User: The target is a thiosulfate sulfurtransferase from Plantibacter, with this sequence: MLPTTVVIRAAASYGGRMTSTHAPFLVDPLVSTQWLADHLGSESLIVLDASVVELPPLDDGPVRLVSGYDLYLFDGHVPGAVFVELLDTGRGLGASSAEEVRRGAAAIGVTEQHTLVLYDQLDGRSAERLRAALTGAGYERVALLDGGLGRWRSEARELRFGRPDGSFGA

The starting design is a 68-residue minibinder: SEKPPFVKFAKSAEEAARVLEEKGAELSEEQLRRVLRAVEENLRKGMNVYLIIDFRDGQVYVFGYEPQ

A model of the two together, with the target as the first chain:
């Protein structure tokens, strides 16, 4: 049944840091959108879309997580980016175990020789969490895209839509 | 195997309206007006705006995120 109740939330009031100018936590390494554009297509580079949407609880209920896969498919992604499903906390790249994180990375073809560039389509927090998980699992060449997909899009850079050839999922 | 929420980046209130109609969201005229005003207000503030349709609880959300 389609929605019978409308809930409207201005995310400007969703967490202070979404509208604030407070000093950001410096995350090293960061790569610029220009650097990424210049290196797309390199065999040593893998770009990961780590998009997760958090729905705030309506009442005293739990926070609800929604996959960002629709954003990846229909609103675009960096050319060649692989979507990473982070909702499964027991296996793959969303897991807390370093062994499972390494298994998930290997399943998408990541090796220690790759440079990984991570972004998400929202506020960067899920990309930051994925970076922490990968570095905790021993991957040393893991960077965040400075400004995320939002900056990439605002600079009118190339976007791709739909699934990449040979990827898993959907 | 519940249908997952649908998430869409909204570039305008007109696009949001088309998505709500396409996905069959049953909103009153007043509810639709409120959703579209929320989209417009967040866009005016320079936010990246996302429309979420949650088929499990029958609700529509509008989120604005400050550009990174």
């Amino acid at each position: 049944m389609l929605p019978t109740t409308v809930v409207i939330r201005a995310a400007a009031s969703y967490g202070g840091r979404m509208t604030s100018t407070h000093a950001p936590f410096l995350v090293d390494p960061l790569v610029s959108t220009q650097w990424l554009a210049d290196h797309l297509g390199s065999e040593s580079l893998i770009v990961l879309d780590a998009s997760v949407v958090e729905l705030p609880p309506l009442d005293d209920g739990p926070v609800r997580l929604v996959s960002g896969y629709d954003l990846y498919l229909f609103d675009g992604h960096v050319p060649g980016a692989v979507f990473v499903e982070l909702l499964d906390t027991g296996r793959g790249l969303g897991a807390s175990s370093a062994e499972e994180v390494r298994r998930g990375a290997a399943a998408i073809g990541v090796t220690e020789q790759h440079t990984l560039v991570l972004y998400d389509q929202l506020d960067g927090r899920s990309a930051e969490r994925l970076r922490a998980a990968l570095t905790g699992a021993g991957y040393e060449r893991v960077a965040l895209l400075d400004g995320g997909l939002g900056r990439w899009r605002s600079e009118a850079r190339e976007l791709r839509f739909g699934r990449p050839d040979g990827s898993f999922g959907a | 195997s519940e249908k997952p929420p649908f998430v869409k980046f909204a570039k305008s209130a007109e696009e949001a309206a088309r998505v709500l109609e396409e996905k069959g969201a049953e909103l009153s005229e007043e509810q639709l007006r409120r959703v579209l005003r929320a989209v417009e207000e967040n866009l005016r503030k320079g936010m990246n705006v996302y429309l979420i349709i949650d088929f499990r609880d029958g609700q529509v959300y509008v989120f604005g995120y400050e550009p990174q």

What site does it cover?

Advisor: The binder's strands lie against a greasy target patch that includes V53, L55, L71 and L122, with salt bridges to the target's R64 and D75. All structures and binding effects discussed here are computed, not measured.

User: Call the best design so far the baseline. Binder loop residue M47 has no steady target contact. Does predicted binding drop with M47->H?

Advisor: Yes, it drops, so the start remains the baseline. The mutant cannot be placed reliably on the target, and the contacts don't explain why.

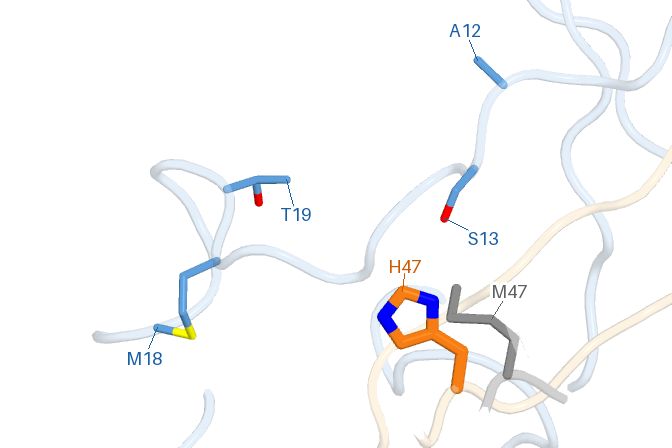
M47->H is shown with the old side chain in gray, the new one in orange, and target A12, S13, M18 and T19 in blue. Here and below, any dashes link polar atoms that lie close in one sampled model; the text goes by what most predictions agree on, which may be fewer bonds.

User: Binder V35, in helix 2, has no regular partner, while Y61, in strand 3, touches target L55 and L58 and hydrogen-bonds to R64. Is V35->I/Y61->Q likely to gain or lose affinity?

Advisor: Likely to lose it. The isoleucine meets target V6 and the glutamine target V7. Other contacts form, but binder D57 loses its salt bridge to target R64. Removing the tyrosine's ring and hydroxyl may be the cost, though neither mutation is tested alone.

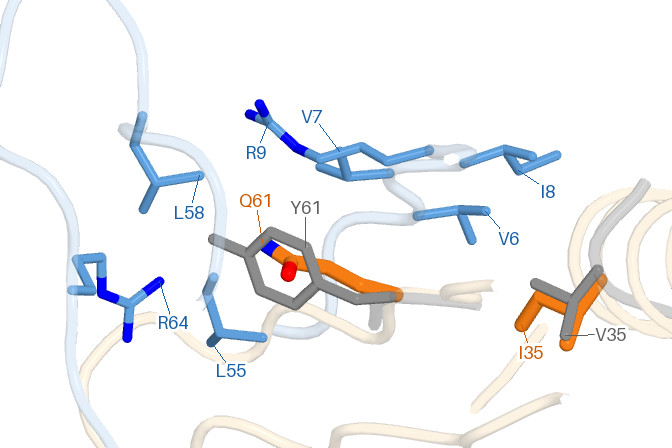
V35->I/Y61->Q is shown with target V6, V7, L55, L58 and R64.

User: Binder L27 sits in a loop without lasting target contact. Up, down or flat: how does L27->V affect modelled binding?

Advisor: Down, sharply, and no dependable complex emerges. The shorter, beta-branched valine might disturb the binder's own packing, but the interface offers no explanation.

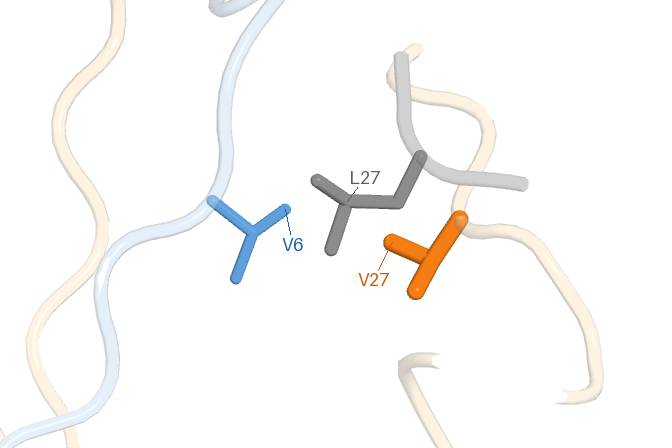
L27->V is shown near target V6, with the mutant overlaid on the baseline's pose.

User: The binder's terminal Q68 rests against target D123 and G147. Would Q68->R be preferred over the baseline?

Advisor: No, the baseline is predicted to bind far better. The mutant's placement is uncertain. Despite the nearby aspartate, a long, charged side chain may fit poorly against these target loops.

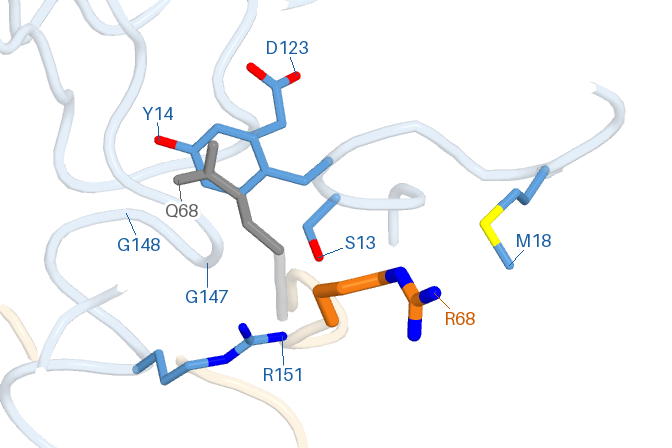
Q68->R is shown with target D123, G147, G148 and R151.

User: Binder F9, in strand 1, touches target D75 and R153, and its backbone hydrogen-bonds to D75. Is F9->V a stronger binder than the baseline?

Advisor: No, it is predicted to be equivalent, so phenylalanine stays. Valine keeps both D75 interactions but leaves R153, while binder V60 and V62 gain backbone bonds to target T5 and V7. The ring seems dispensable here, perhaps because the hydrogen bond comes from the main chain.

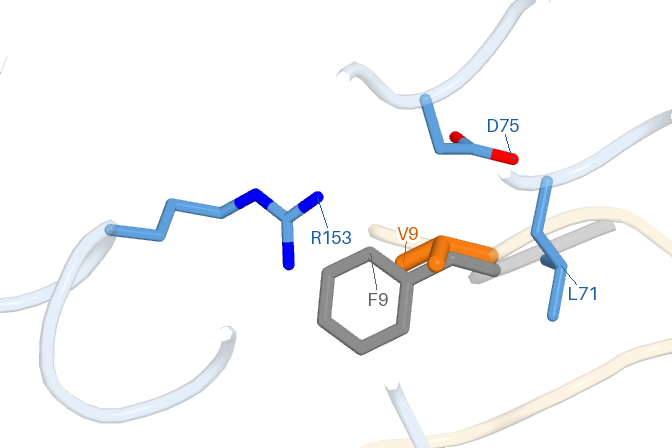
F9->V is shown beside target L71, D75 and R153.

User: Binder Y50, in strand 2, lies against target L71 and L122 and hydrogen-bonds to the backbone of Q121. Does predicted binding drop with Y50->R?

Advisor: Yes, it drops steeply, leaving no trustworthy bound arrangement. Arginine can donate hydrogen bonds, but its charge probably suits two leucines much less well than an aromatic ring does.

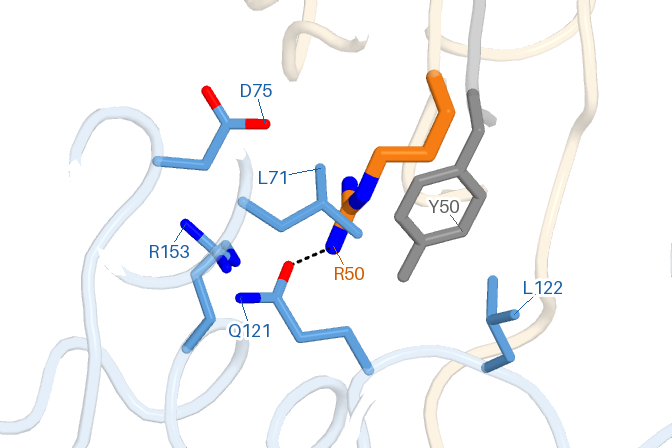
Y50->R is shown with target L71, D75, Q121, L122 and R153.

User: Binder Y65, in strand 3, contacts target L122 and D123, while its loop neighbor E66 has no steady partner. Is Y65->W/E66->R likely to gain or lose affinity?

Advisor: Likely to lose a great deal. Where this mutant sits is unresolved. Tryptophan may be too bulky, or the charge reversal may be unfavorable, and the two effects cannot be separated.

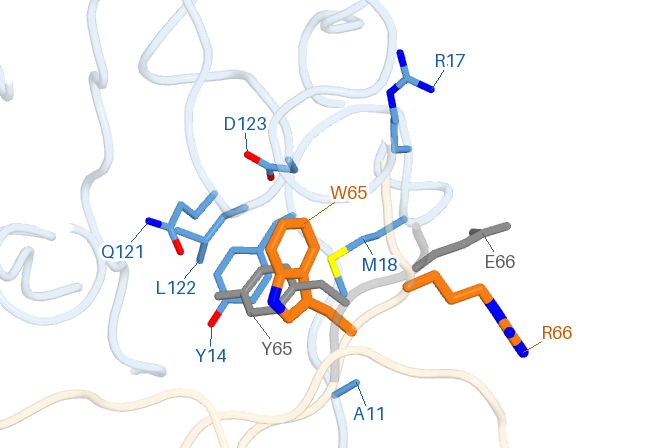
Y65->W/E66->R is shown with target A11, R17, L122 and D123.

User: Binder F9 still touches target D75 and R153, and binder E66 remains unengaged. Up, down or flat for F9->R/E66->P?

Advisor: Up, by prediction, making this the new baseline. The arginine keeps the backbone bond to D75 and lies against R153 despite their like charges, while the proline grazes target A11 and A12. Binder helix 2 also engages, with Q31, V35 and A38 meeting target T4, V6 and I8 respectively. Proline may help by stiffening the binder's tail, but neither mutation can take the credit alone.

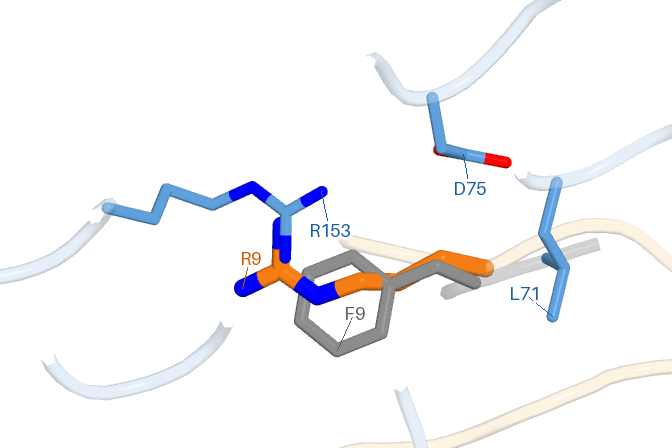
F9->R is shown beside target L71, D75 and R153.

User: In this baseline, binder F63 in strand 3 presses against target R9, V53 and L55. Would F63->L be preferred?

Advisor: Yes, it is predicted to bind better and is carried forward. Leucine only brushes those residues, but binder V7 gains contact with target V53 and a backbone bond to D70. A smaller hydrophobic side chain may let the sheet settle more comfortably.

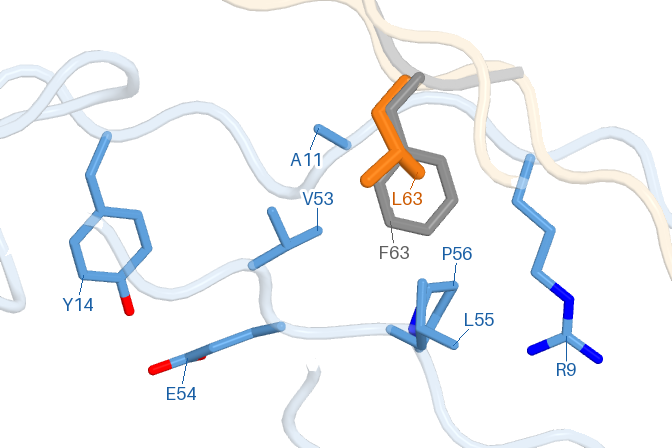
F63->L is shown with target R9, V53, E54, L55 and P56.

User: Binder Q68 now hydrogen-bonds to the backbone of target D123, besides touching D123 and G147. Is Q68->E stronger than the baseline?

Advisor: No, it is predicted to be weaker. Glutamate bonds to the backbones of target G124 and G148, but brings its negative charge close to D120. Repulsion may outweigh those bonds. Together with the arginine result, this suggests that a neutral side chain fits best.

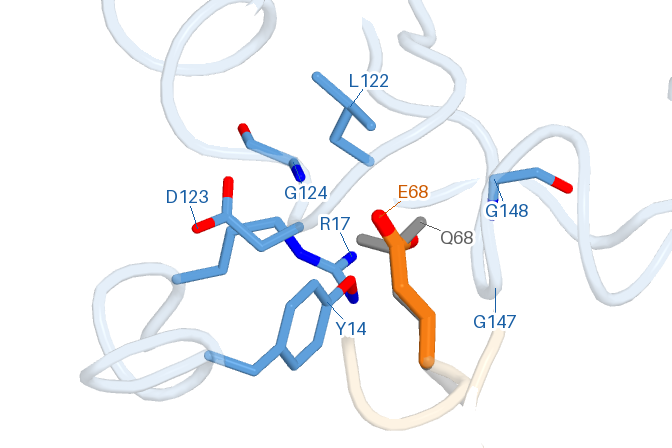
Q68->E is shown with target D123, G124, G147 and G148.

User: Binder V60, in strand 3, pairs backbone to backbone with target V7. Does computed binding drop with V60->W?

Advisor: Yes, it drops. Tryptophan's backbone bonds to both target T5 and V7, but binder F6 loses contact with target D70. The large ring may shift the binder at the expense of packing elsewhere.

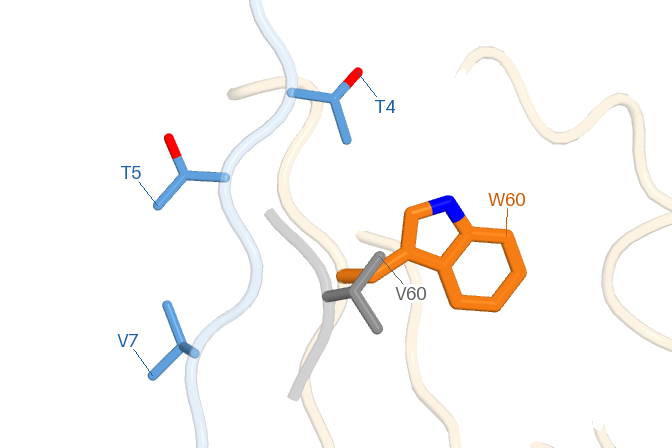
V60->W is shown alongside target T4, T5 and V7.

User: Binder I52, in strand 2, touches target V53 and L55. Is I52->V likely to gain or lose affinity?

Advisor: Likely to gain, and it joins the baseline. Valine keeps only the L55 contact, while binder K8 now reaches target F74. As at position 63, trimming a hydrophobic side chain may allow a closer overall fit.

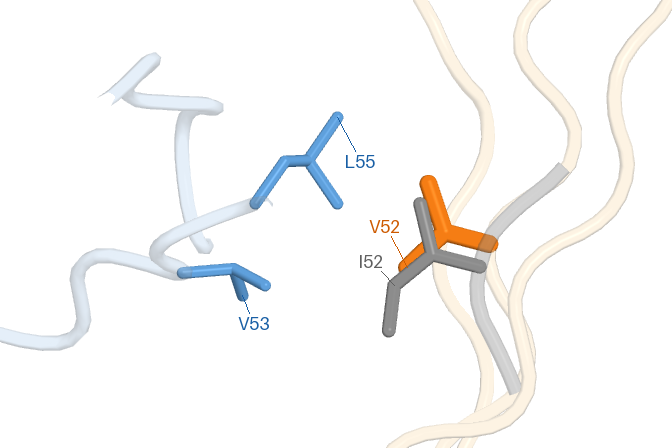
I52->V is shown with target V53 and L55.

User: Binder Y61 touches target V7, L55 and P56 and hydrogen-bonds to R64. Along the same binder strand, G64 makes backbone bonds to target R9 and A11. Up, down or flat for Y61->K/G64->S?

Advisor: Down, by a large predicted margin. Lysine retains only the P56 packing and puts a positive charge near target R64, while serine loses the bond to target R9. Lost packing, repulsion and poorer strand pairing could all contribute.

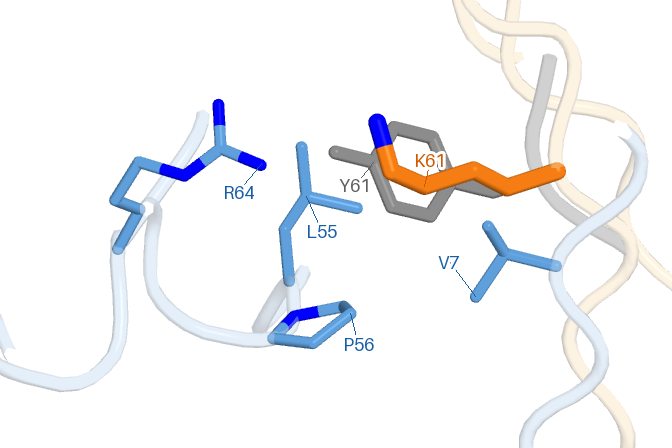
Y61->K is shown with target V7, L55, P56 and R64.

User: Binder loop residue D57 now only skims target L2, P3 and R64. Would D57->H be preferred over the baseline?

Advisor: Yes, it is expected to bind better and becomes the baseline. Histidine rests against target L58. With the aspartate's original salt bridge already gone, a ring that can cover a leucine is plausibly more useful than a negative charge.

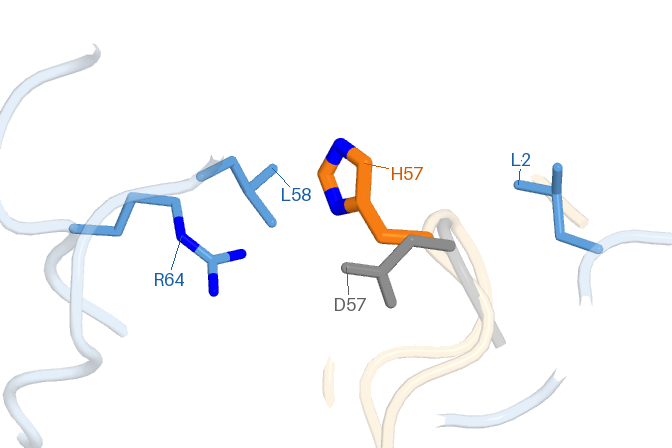
D57->H is shown near target L2, L58 and R64.

User: Binder R34, in helix 2, contacts target V6. Binder V60 touches target T4 and makes backbone bonds to T5 and V7. Is R34->K/V60->T a stronger binder?

Advisor: No, its computed binding is equivalent, so the baseline stands. Lysine has no steady contact, and threonine gives up T4 but keeps both backbone bonds. Being close to valine in size and shape, threonine probably preserves the strand's fit.

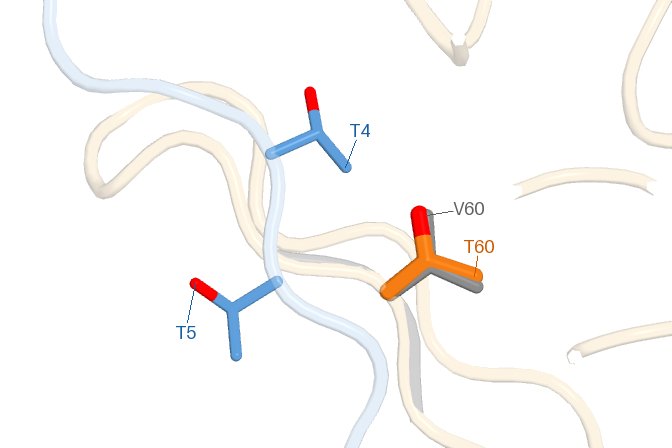
V60->T is shown alongside target T4 and T5.

User: Binder V7, in strand 1, nestles against target V53 and L71, with a backbone bond to D70. Binder L63 lightly touches target R9, V53, E54 and L55. Does predicted binding drop with V7->R/L63->Q?

Advisor: Yes, it drops heavily, with no reliable docking. Forcing arginine into valine's hydrophobic spot is a likely cause, though the polar glutamine may share the blame.

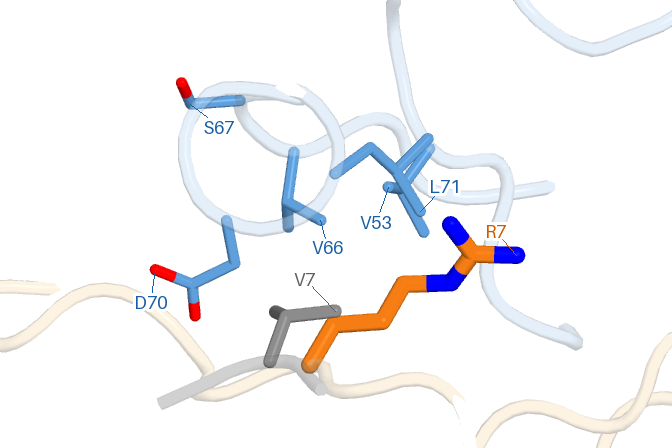
V7->R is shown with target V53, V66, D70 and L71.

User: Binder Y50 still contacts target L71 and L122 and bonds to the Q121 backbone. Is Y50->W likely to gain or lose affinity?

Advisor: Likely to lose it. Tryptophan touches all three residues but makes no hydrogen bond to Q121. Taken with the arginine mutant, this suggests that the site rewards both tyrosine's ring and its well-placed hydroxyl.

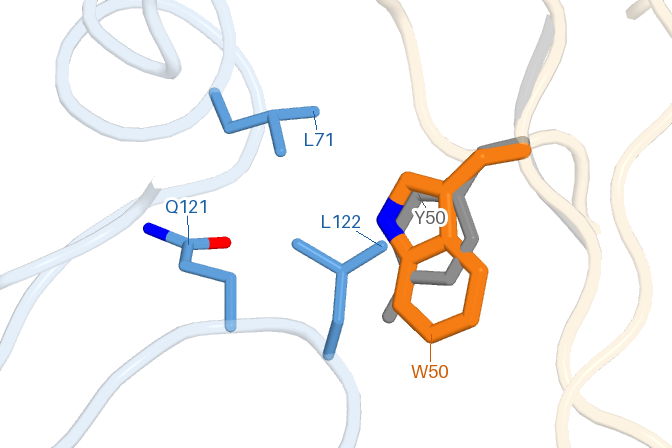
Y50->W is shown with target L71, Q121 and L122.

User: Which design comes out best overall?

Advisor: The one carrying F9->R/I52->V/D57->H/F63->L/E66->P, which is predicted to bind far better than the start and has a confidently modelled interface. Its sequence is: SEKPPFVKRAKSAEEAARVLEEKGAELSEEQLRRVLRAVEENLRKGMNVYLVIDFRHGQVYVLGYPPQ

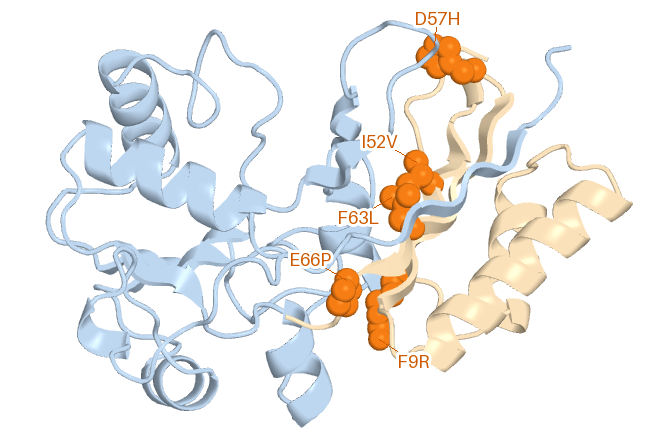
The whole final complex is shown with the target in pale blue, the binder in pale orange, and side chains that differ from the start as orange spheres.

User: What does this target want from a binder?

Advisor: The predictions favor an exposed strand edge, with binder G58, V60, V62 and G64 pairing along the target's backbone from T5 to A11, and helix 2 covering target T4, V6 and I8. Around that, they favor a compact hydrophobic residue at binder position 7 and tyrosines that both pack and hydrogen-bond at 50 and 61. Binder Y65 covers target L122, while binder K8 and D54 form salt bridges to target D75 and R64. The evidence for 7, 61, 64 and 65 comes from paired mutations, and 8 and 54 are never varied.

They also favor modest hydrophobic side chains at binder positions 52 and 63, histidine at 57, neutral glutamine at 68, and arginine at 9 together with proline at 66. They argue against charges facing the greasy patch or at position 68, and against bulk at 60. Binder L27 and M47 are best kept too, since even residues with no steady contact at the start can matter to predicted binding.